The target is a PfkB family carbohydrate kinase from Bacillales. The site is a largely hydrophobic surface of helices and loops, with some charged residues, and the binder is a 122-residue nanobody. All structures and binding outcomes here came from computation, and none was measured.

Target sequence: MTVIFDPNLRRKLWTEDKARRILTEQSGLADIVLPGVAEGEFLFGTSDIKEIGQSFLGLGANLAIVKLGAKGAHYFSGSENARVPGFKVERVIDPIGAGDAFAAGFITGLIENLPLKDAVVRANGFGAMVTLVKGDVEGLPERMELEQFIGQASFEDVQR

Starting nanobody: QVQLVESGGGLVQPGGSLRLSCAASGFTFGNGLYGWYRQAPGKQRELVARFIIGYGTDYADSVKGRFTISGDNAKNTVYLQMNSLKPEDTAVYYCNALAAIVGDGYTIKEYWGQGTQVTVSS

Predicted starting complex, target first:
């Protein structure tokens, strides 16, 4: 079983110190992490994408995929790293759900045994497509499969 | 050349069923957001159903429980199964795709079919 963790920095009820401890611990337990730049900045105090990726590997992840929004994603795996460009969109209509769609694109790519780069390309595509439409794209069976791979304790807002 | 071709429209009595098909050609089917929209006379085009294969679906409230969107990657085809049809479902139904195109500098392109008429009448 592969544990995938998508840290999502939501400042609801927790202090920054508690949030930092929880996100750091969960990142160290995961095989694959899918952080945004904001989570890297929060945890490591840097906006340098390479430093963020290497820092997540240093916590124990085998693969870190730093999400760059419209710029795509940058993955880090041992000695290999690469930036995968984002898909150009003329107008973002609704950014909600883009992170979940990214994760679904990546996970379906892994299940289909796509090369790592191609799984990230799909993830970027899914993330971009959902920003071009109003509302959420809902798939109850697919959500249950994602939760199995992502790890329930690591996502405070996964069910949202 | 990218094309979306709808079929399966027609005249049906209230309570009946129809299955619309949308055959896609000219792009990779599994990397897209596919959907059905409809436009009745004098009204704006509205979402009926859309999905990303392997992720999830979205339905208009007016069709939930009656319509089902699905796809067949082997045939590059998207379907809309329409059950319990009502006169207010009468419209031209359009197939839509947002396709992620890698070979064109990582772009998302939007494609529309020509439409197929669905008429629900006694």
């Amino acid at each position: 079983m592969t544990v995938i963790f998508d840290p999502n920095l939501r400042r609801k009820l927790w202090t920054e110190d508690k949030a930092r401890r929880i996100l750091t611990e969960q990142s160290g337990l995961a095989d694959i992490v899918l952080p945004g730049v904001a989570e890297g900045e929060f945890l490591f105090g840097t906006s340098d994408i390479k430093e963020i990726g290497q820092s997540f590997l240093g916590l124990g992840a085998n693969l870190a995929i730093v999400k760059l929004g419209a710029k795509g994603a940058h993955y880090f795996s041992g000695s290999e790293n690469a930036r995968v460009p984002g898909f150009k969109v003329e107008r973002v209509i609704d950014p909600i759900g883009a992170g979940d769609a990214f994760a679904a694109g990546f996970i379906t790519g892994l299940i289909e045994n796509l090369p790592l780069k191609d799984a990230v390309v799909r993830a970027n595509g899914f993330g971009a497509m959902v920003t071009l439409v109003k509302g959420d794209v809902e798939g109850l069976p697919e959500r249950m499969e994602l939760e199995q791979f992502i790890g329930q304790a690591s996502f405070e807002d996964v069910q949202r | 050349q990218v094309q979306l071709v709808e079929s399966g429209g027609g005249l049906v009595q209230p309570g009946g069923s129809l299955r619309l098909s949308c055959a896609a050609s000219g792009f990779t089917f599994g990397n897209g957001l596919y959907g059905w929209y409809r436009q009745a006379p004098g009204k704006q085009r509205e979402l009926v159903a859309r999905f990303i294969i392997g992720y999830g679906t979205d339905y208009a409230d007016s069709v939930k429980g009656r319509f089902t969107i699905s796809g067949d990657n082997a045939k590059n085809t998207v379907y809309l199964q329409m059950n319990s049809l009502k006169p207010e479902d009468t419209a031209v139904y359009y197939c839509n795709a947002l396709a992620a195109i890698v070979g064109d500098g990582y772009t998302i392109k939007e494609y529309w079919g020509q439409g197929t008429q669905v008429t629900v009448s006694s």

Numbering runs sequentially along each chain, without an antibody scheme. Every change was made to the nanobody, and each design was compared with the template, meaning the best design so far.

The first design was Gly30Tyr/Ile52Val/Tyr55Phe. Gly30 in CDR1 had grazed target Phe126; in CDR2, Ile52 had packed against that same ring and Tyr55 against target Asp100, Ala101, Ala104 and Val137. The combination was predicted to diminish binding. Tyr30 and Val52 only brushed target Glu112 and Val130, respectively, and Phe55 kept just Asp100. Thinner CDR2 packing may have outweighed a new contact between nanobody Leu98 and target Met129.

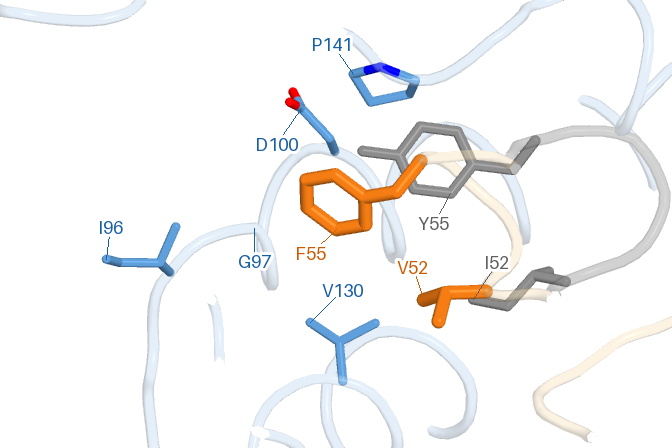
Tyr55Phe and Ile52Val near target Asp100 and Val130, with old side chains gray, new ones orange and target residues blue. These views use one predicted model apiece and draw its polar contacts as dashes; the text counts only contacts that most of the models share.

Next came Thr57Leu/Leu98Ala/Tyr106Leu. Thr57 in CDR2 had shared a backbone hydrogen bond with target Glu138. In CDR3, Leu98 had skimmed target Met129, Leu132 and Val133, while Tyr106 lay against target Pro85, Phe87 and Val121 and bonded backbone to backbone with Lys88. Predicted binding was greatly diminished, and no reliable pose emerged. Losing the tyrosine ring was a plausible cause, though the three changes could not be separated.

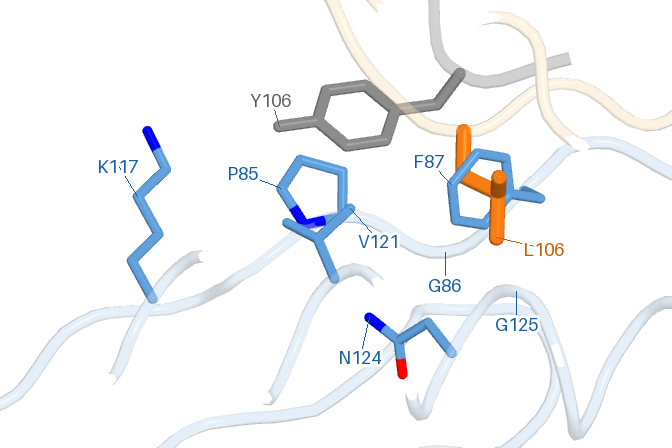
Tyr106Leu overlaid on the template's pose, beside target Pro85, Phe87 and Val121.

Ile108Phe changed a CDR3 residue nestled among target Phe87, Ala128, Met129 and Leu132. This alone was predicted to diminish binding sharply. The nanobody could not be placed with confidence, perhaps because a rigid ring did not fit the space that isoleucine filled.

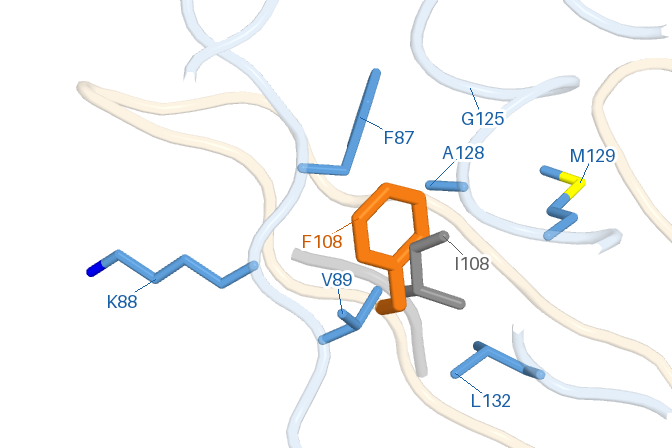
Ile108Phe overlaid on the template's pose, among target Phe87, Ala128, Met129 and Leu132.

Tyr55Val replaced the CDR2 ring that lay against target Asp100, Ala101, Ala104 and Val137. It was predicted to boost binding, and this design became the template. Val55 packed against target Pro141. Elsewhere, nanobody Lys64 gained a salt bridge to target Glu138 and Leu98 met target Met129, while Leu33 lost target Val133. A compact hydrophobic side chain may have let the loop settle better than an aromatic one did.

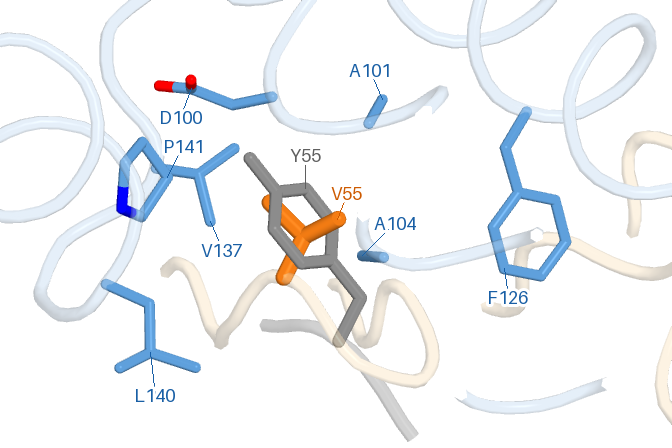
Tyr55Val with target Asp100, Ala101, Ala104, Val137 and Pro141.

Gly54Ala added a methyl group next door, where glycine had lightly touched target Ala104 and Thr108. Predicted binding was essentially unchanged, so the template kept glycine. Ala54 grazed target Ala104 and Phe149, and nanobody Thr57 lost its backbone bond to target Glu138. The methyl apparently buried too little surface to matter.

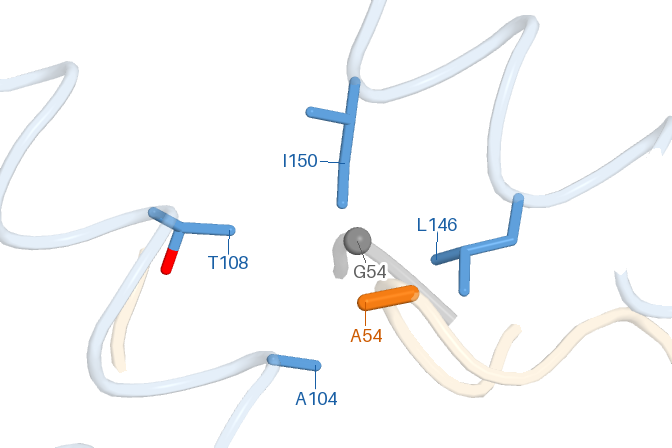
Gly54Ala near target Ala104, Thr108, Leu146 and Ile150.

Ile108Ala shortened the side chain lodged between target Phe87, Ala128, Met129 and Leu132. The prediction was for severely diminished binding, without a dependable pose. Alanine probably left a gap where isoleucine had shielded several nonpolar groups from water.

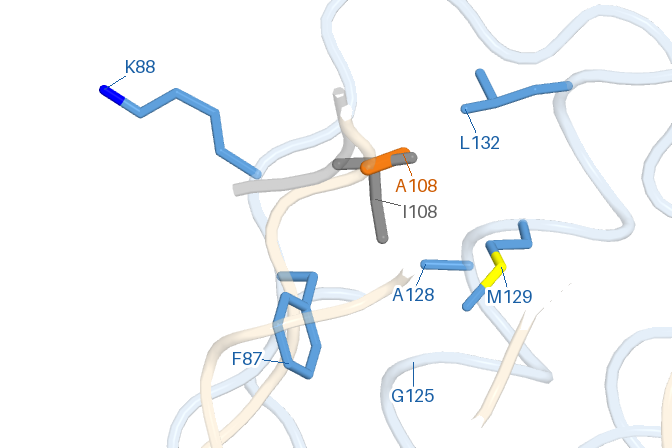
Ile108Ala overlaid on the template's pose, with target Phe87, Ala128, Met129 and Leu132.

Asn31Tyr/Val55Asn/Tyr106His involved all three CDRs. Asn31 had hydrogen-bonded to target Arg122, Val55 had rested on target Pro141, and Tyr106 had covered target Pro85, Phe87 and Val121. Together the changes were predicted to diminish binding greatly. No trustworthy pose was available to inspect, but removing a hydrogen-bonding amide and making two packing residues more polar could each have contributed.

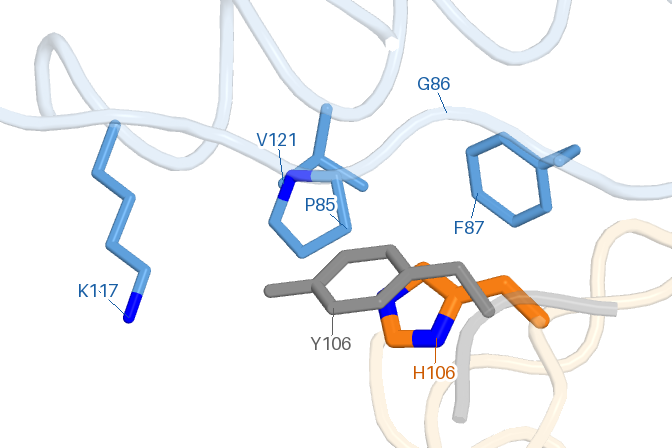
Tyr106His beside target Pro85, Phe87 and Val121.

Ile108Leu kept the size of the residue facing target Phe87, Ala128, Met129 and Leu132 but moved its branch point. Binding was predicted to diminish. Leucine still reached all four partners, so the contacts alone did not explain the loss; the exact shape of isoleucine probably fitted better.

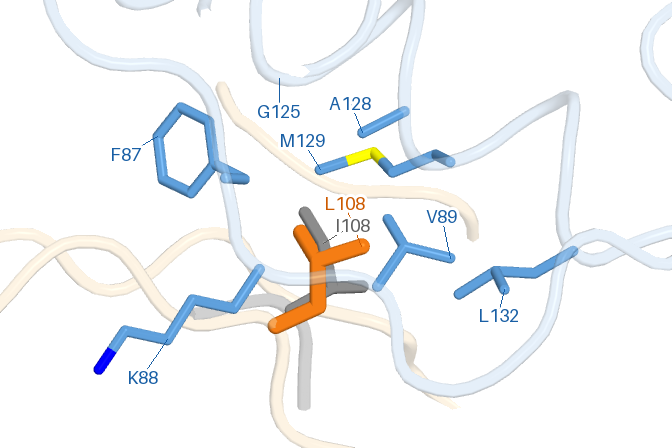
Ile108Leu among target Phe87, Ala128, Met129 and Leu132.

Gly32Gln put a polar side chain on a CDR1 position in faint contact with target Met129. The change was predicted to diminish binding. Gln32 made the same marginal contact, leaving the cause unclear, although the loop may have needed glycine's backbone freedom.

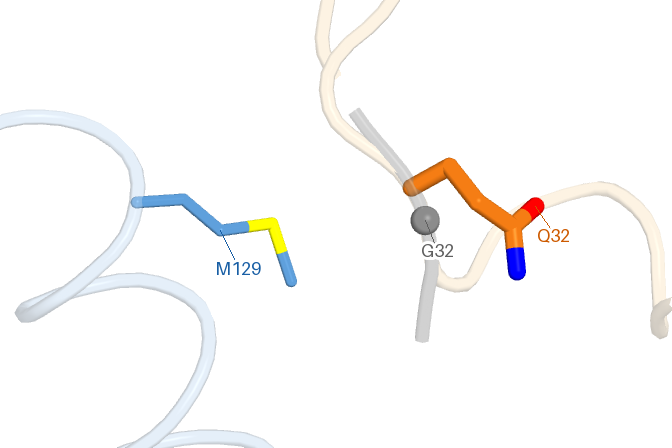
Gly32Gln next to target Met129.

Asp58Ser/Tyr106Arg/Ile108Ala altered a CDR2 residue that by then only skirted target Lys134, Asp136 and Val137, along with two CDR3 residues packed around target Phe87. Modelled binding diminished steeply, and the pose was uncertain. Ile108Ala had done as much alone, so this said little about the other two changes.

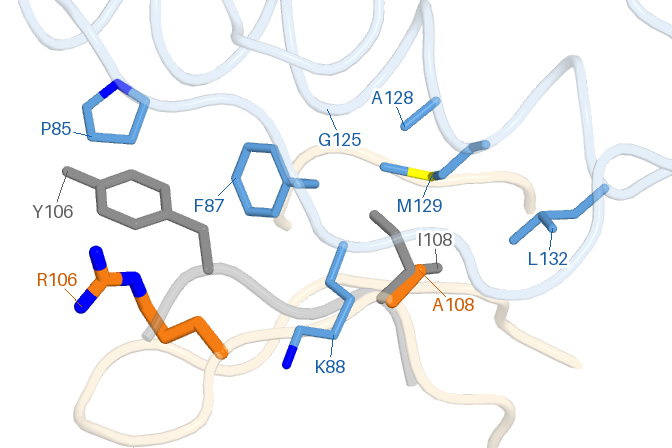
Tyr106Arg and Ile108Ala overlaid on the template's pose, near target Pro85, Phe87 and Met129.

Ile108Met offered target Phe87, Ala128, Met129 and Leu132 an unbranched, flexible chain in place of isoleucine. It was predicted to diminish binding by a wide margin, with no convincing placement. Alongside phenylalanine, alanine and leucine, it suggested that hydrophobicity was insufficient here without the matching size and branching.

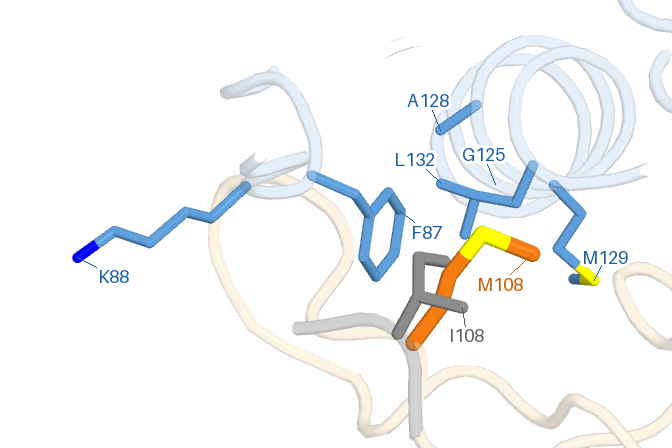
Ile108Met overlaid on the template's pose, facing target Phe87, Ala128, Met129 and Leu132.

Ile52Leu swapped isomers in CDR2, where the template's Ile52 only brushed target Val130. This was predicted to boost binding and was carried forward with Tyr55Val. Leu52 packed against target Phe126 and Val55 picked up target Val137, although nanobody Lys64 lost its salt bridge and Leu98 its packing with target Met129. Branching farther from the backbone probably helped leucine reach the aromatic ring.

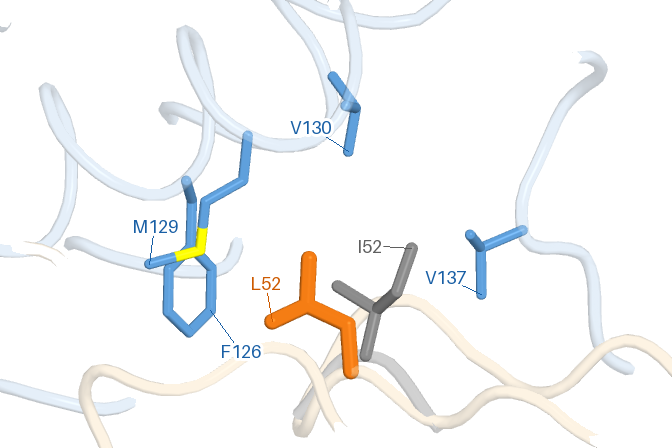
Ile52Leu with target Phe126, Met129, Val130 and Val137.

Asn31Asp put a negative charge on the CDR1 residue that hydrogen-bonded to target Arg122. Predicted binding diminished. Asp31 did form a salt bridge with the arginine, and nanobody Leu33 and Leu98 gained packing on target Val133 and Met129, respectively. However, nanobody Gly30 lost its backbone bond to Arg122. The charge pair may not have repaid that loss plus the cost of stripping water from a carboxylate.

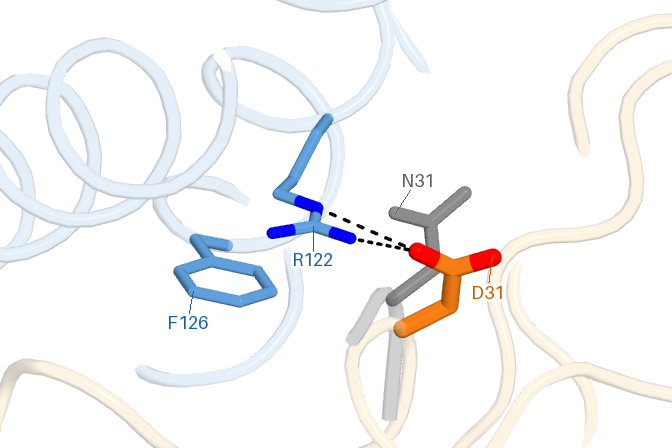
Asn31Asp near target Arg122 and Phe126.

Val102Phe enlarged a CDR3 residue resting on target Phe87. It was predicted to diminish binding, even though Phe102 kept that contact and added target Val121. The contacts offered no explanation, but accommodating the ring might have strained the loop.

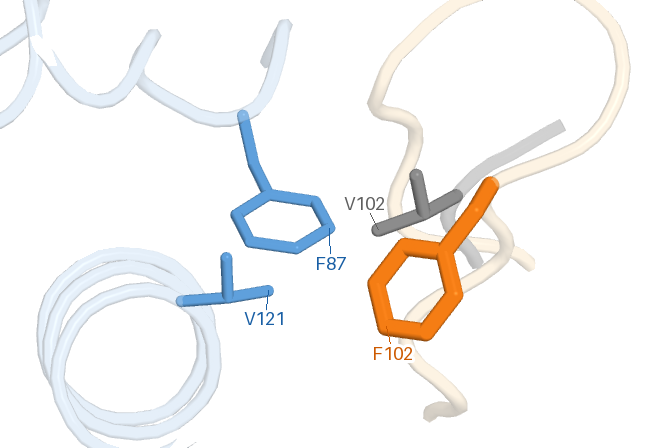
Val102Phe beside target Phe87 and Val121.

In Asp58His/Ala100Leu/Ile101Tyr, the old Asp58 had lightly touched target Asp136 and Val137, while in CDR3 Ala100 had packed against target Phe87 and Ile101 had grazed it. The trio was predicted to boost binding, and all three entered the template. Leu100 spanned target Phe87, Gly125 and Met129, whereas His58 had no persistent contact and Tyr101 stayed peripheral. Added hydrophobic packing at position 100 was a likely reason, but no design isolated it.

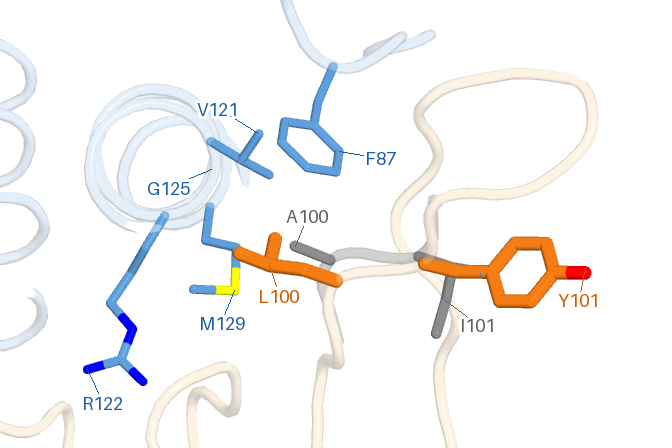
Ala100Leu and Ile101Tyr with target Phe87, Gly125 and Met129.

Ile53Val/Leu100Gly/Thr107Gln followed. Ile53 in CDR2 had pressed against target Thr108 and Phe126, Leu100 against target Phe87, Gly125 and Met129, and Thr107 in CDR3 had just reached Phe87. These changes were predicted to diminish binding. All three new residues made only glancing contacts. Nanobody Val55 traded target Phe126 and Leu140 for Ala104, Leu98 regained target Met129, and framework Asn73 lost a hydrogen bond to target Glu112. Trimming two hydrophobic side chains probably cost packing, though their shares were unknown.

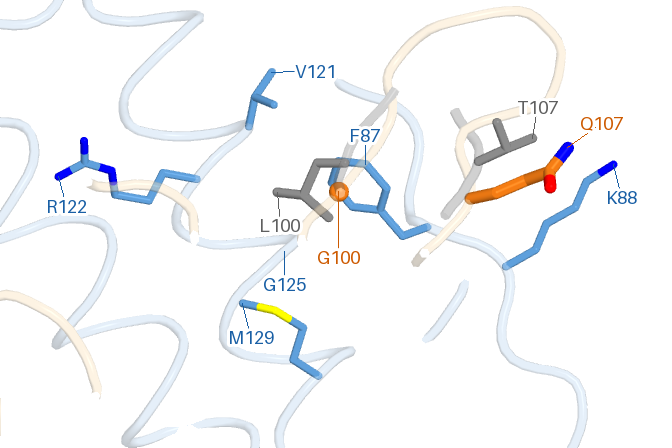
Leu100Gly and Thr107Gln near target Phe87, Lys88, Gly125 and Met129.

The best design overall carried Ile52Leu/Tyr55Val/Asp58His/Ala100Leu/Ile101Tyr. These changes were predicted to boost binding greatly over the starting nanobody, and the interface was modelled with confidence.

Final sequence: QVQLVESGGGLVQPGGSLRLSCAASGFTFGNGLYGWYRQAPGKQRELVARFLIGVGTHYADSVKGRFTISGDNAKNTVYLQMNSLKPEDTAVYYCNALALYVGDGYTIKEYWGQGTQVTVSS

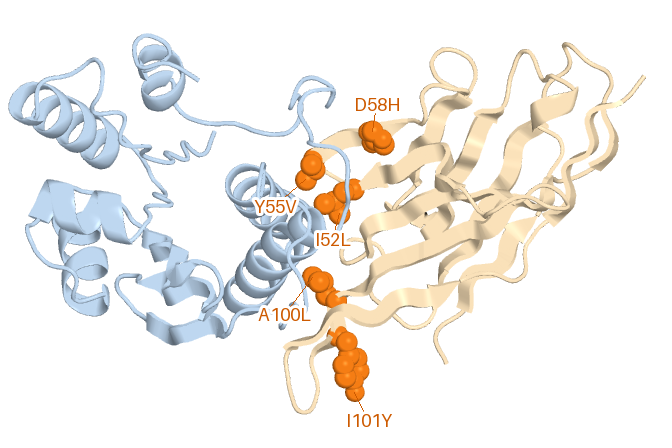
The whole final complex, with the target pale blue, the nanobody pale orange and side chains that differ from the start as orange spheres.

The predictions favored closely fitted hydrophobic side chains around two target rings, Phe87 and Phe126. CDR3 surrounded Phe87 with Leu100, Val102, Tyr106 and Ile108. Isoleucine at 108 outperformed every replacement tried, while the case for Leu100 and Tyr106 rested on contacts and combined changes. CDR2 covered Phe126 with aliphatic Leu52, Ile53 and Val55, and Leu33 in CDR1 lay against target Met129. Hydrogen bonds completed the interface, from nanobody Gly30 and Asn31 to target Arg122, from Arg50 to the backbone of target Lys134, and from Asn73 to target Glu112.

On the nanobody, the predictions argued against aromatic bulk at 55, 102 or 108, aspartate at 31 and glutamine at 32, and less directly against shrinking 53 and 100 or replacing Tyr106. They favored matching the shape of this surface over simply adding a larger side chain or a salt bridge.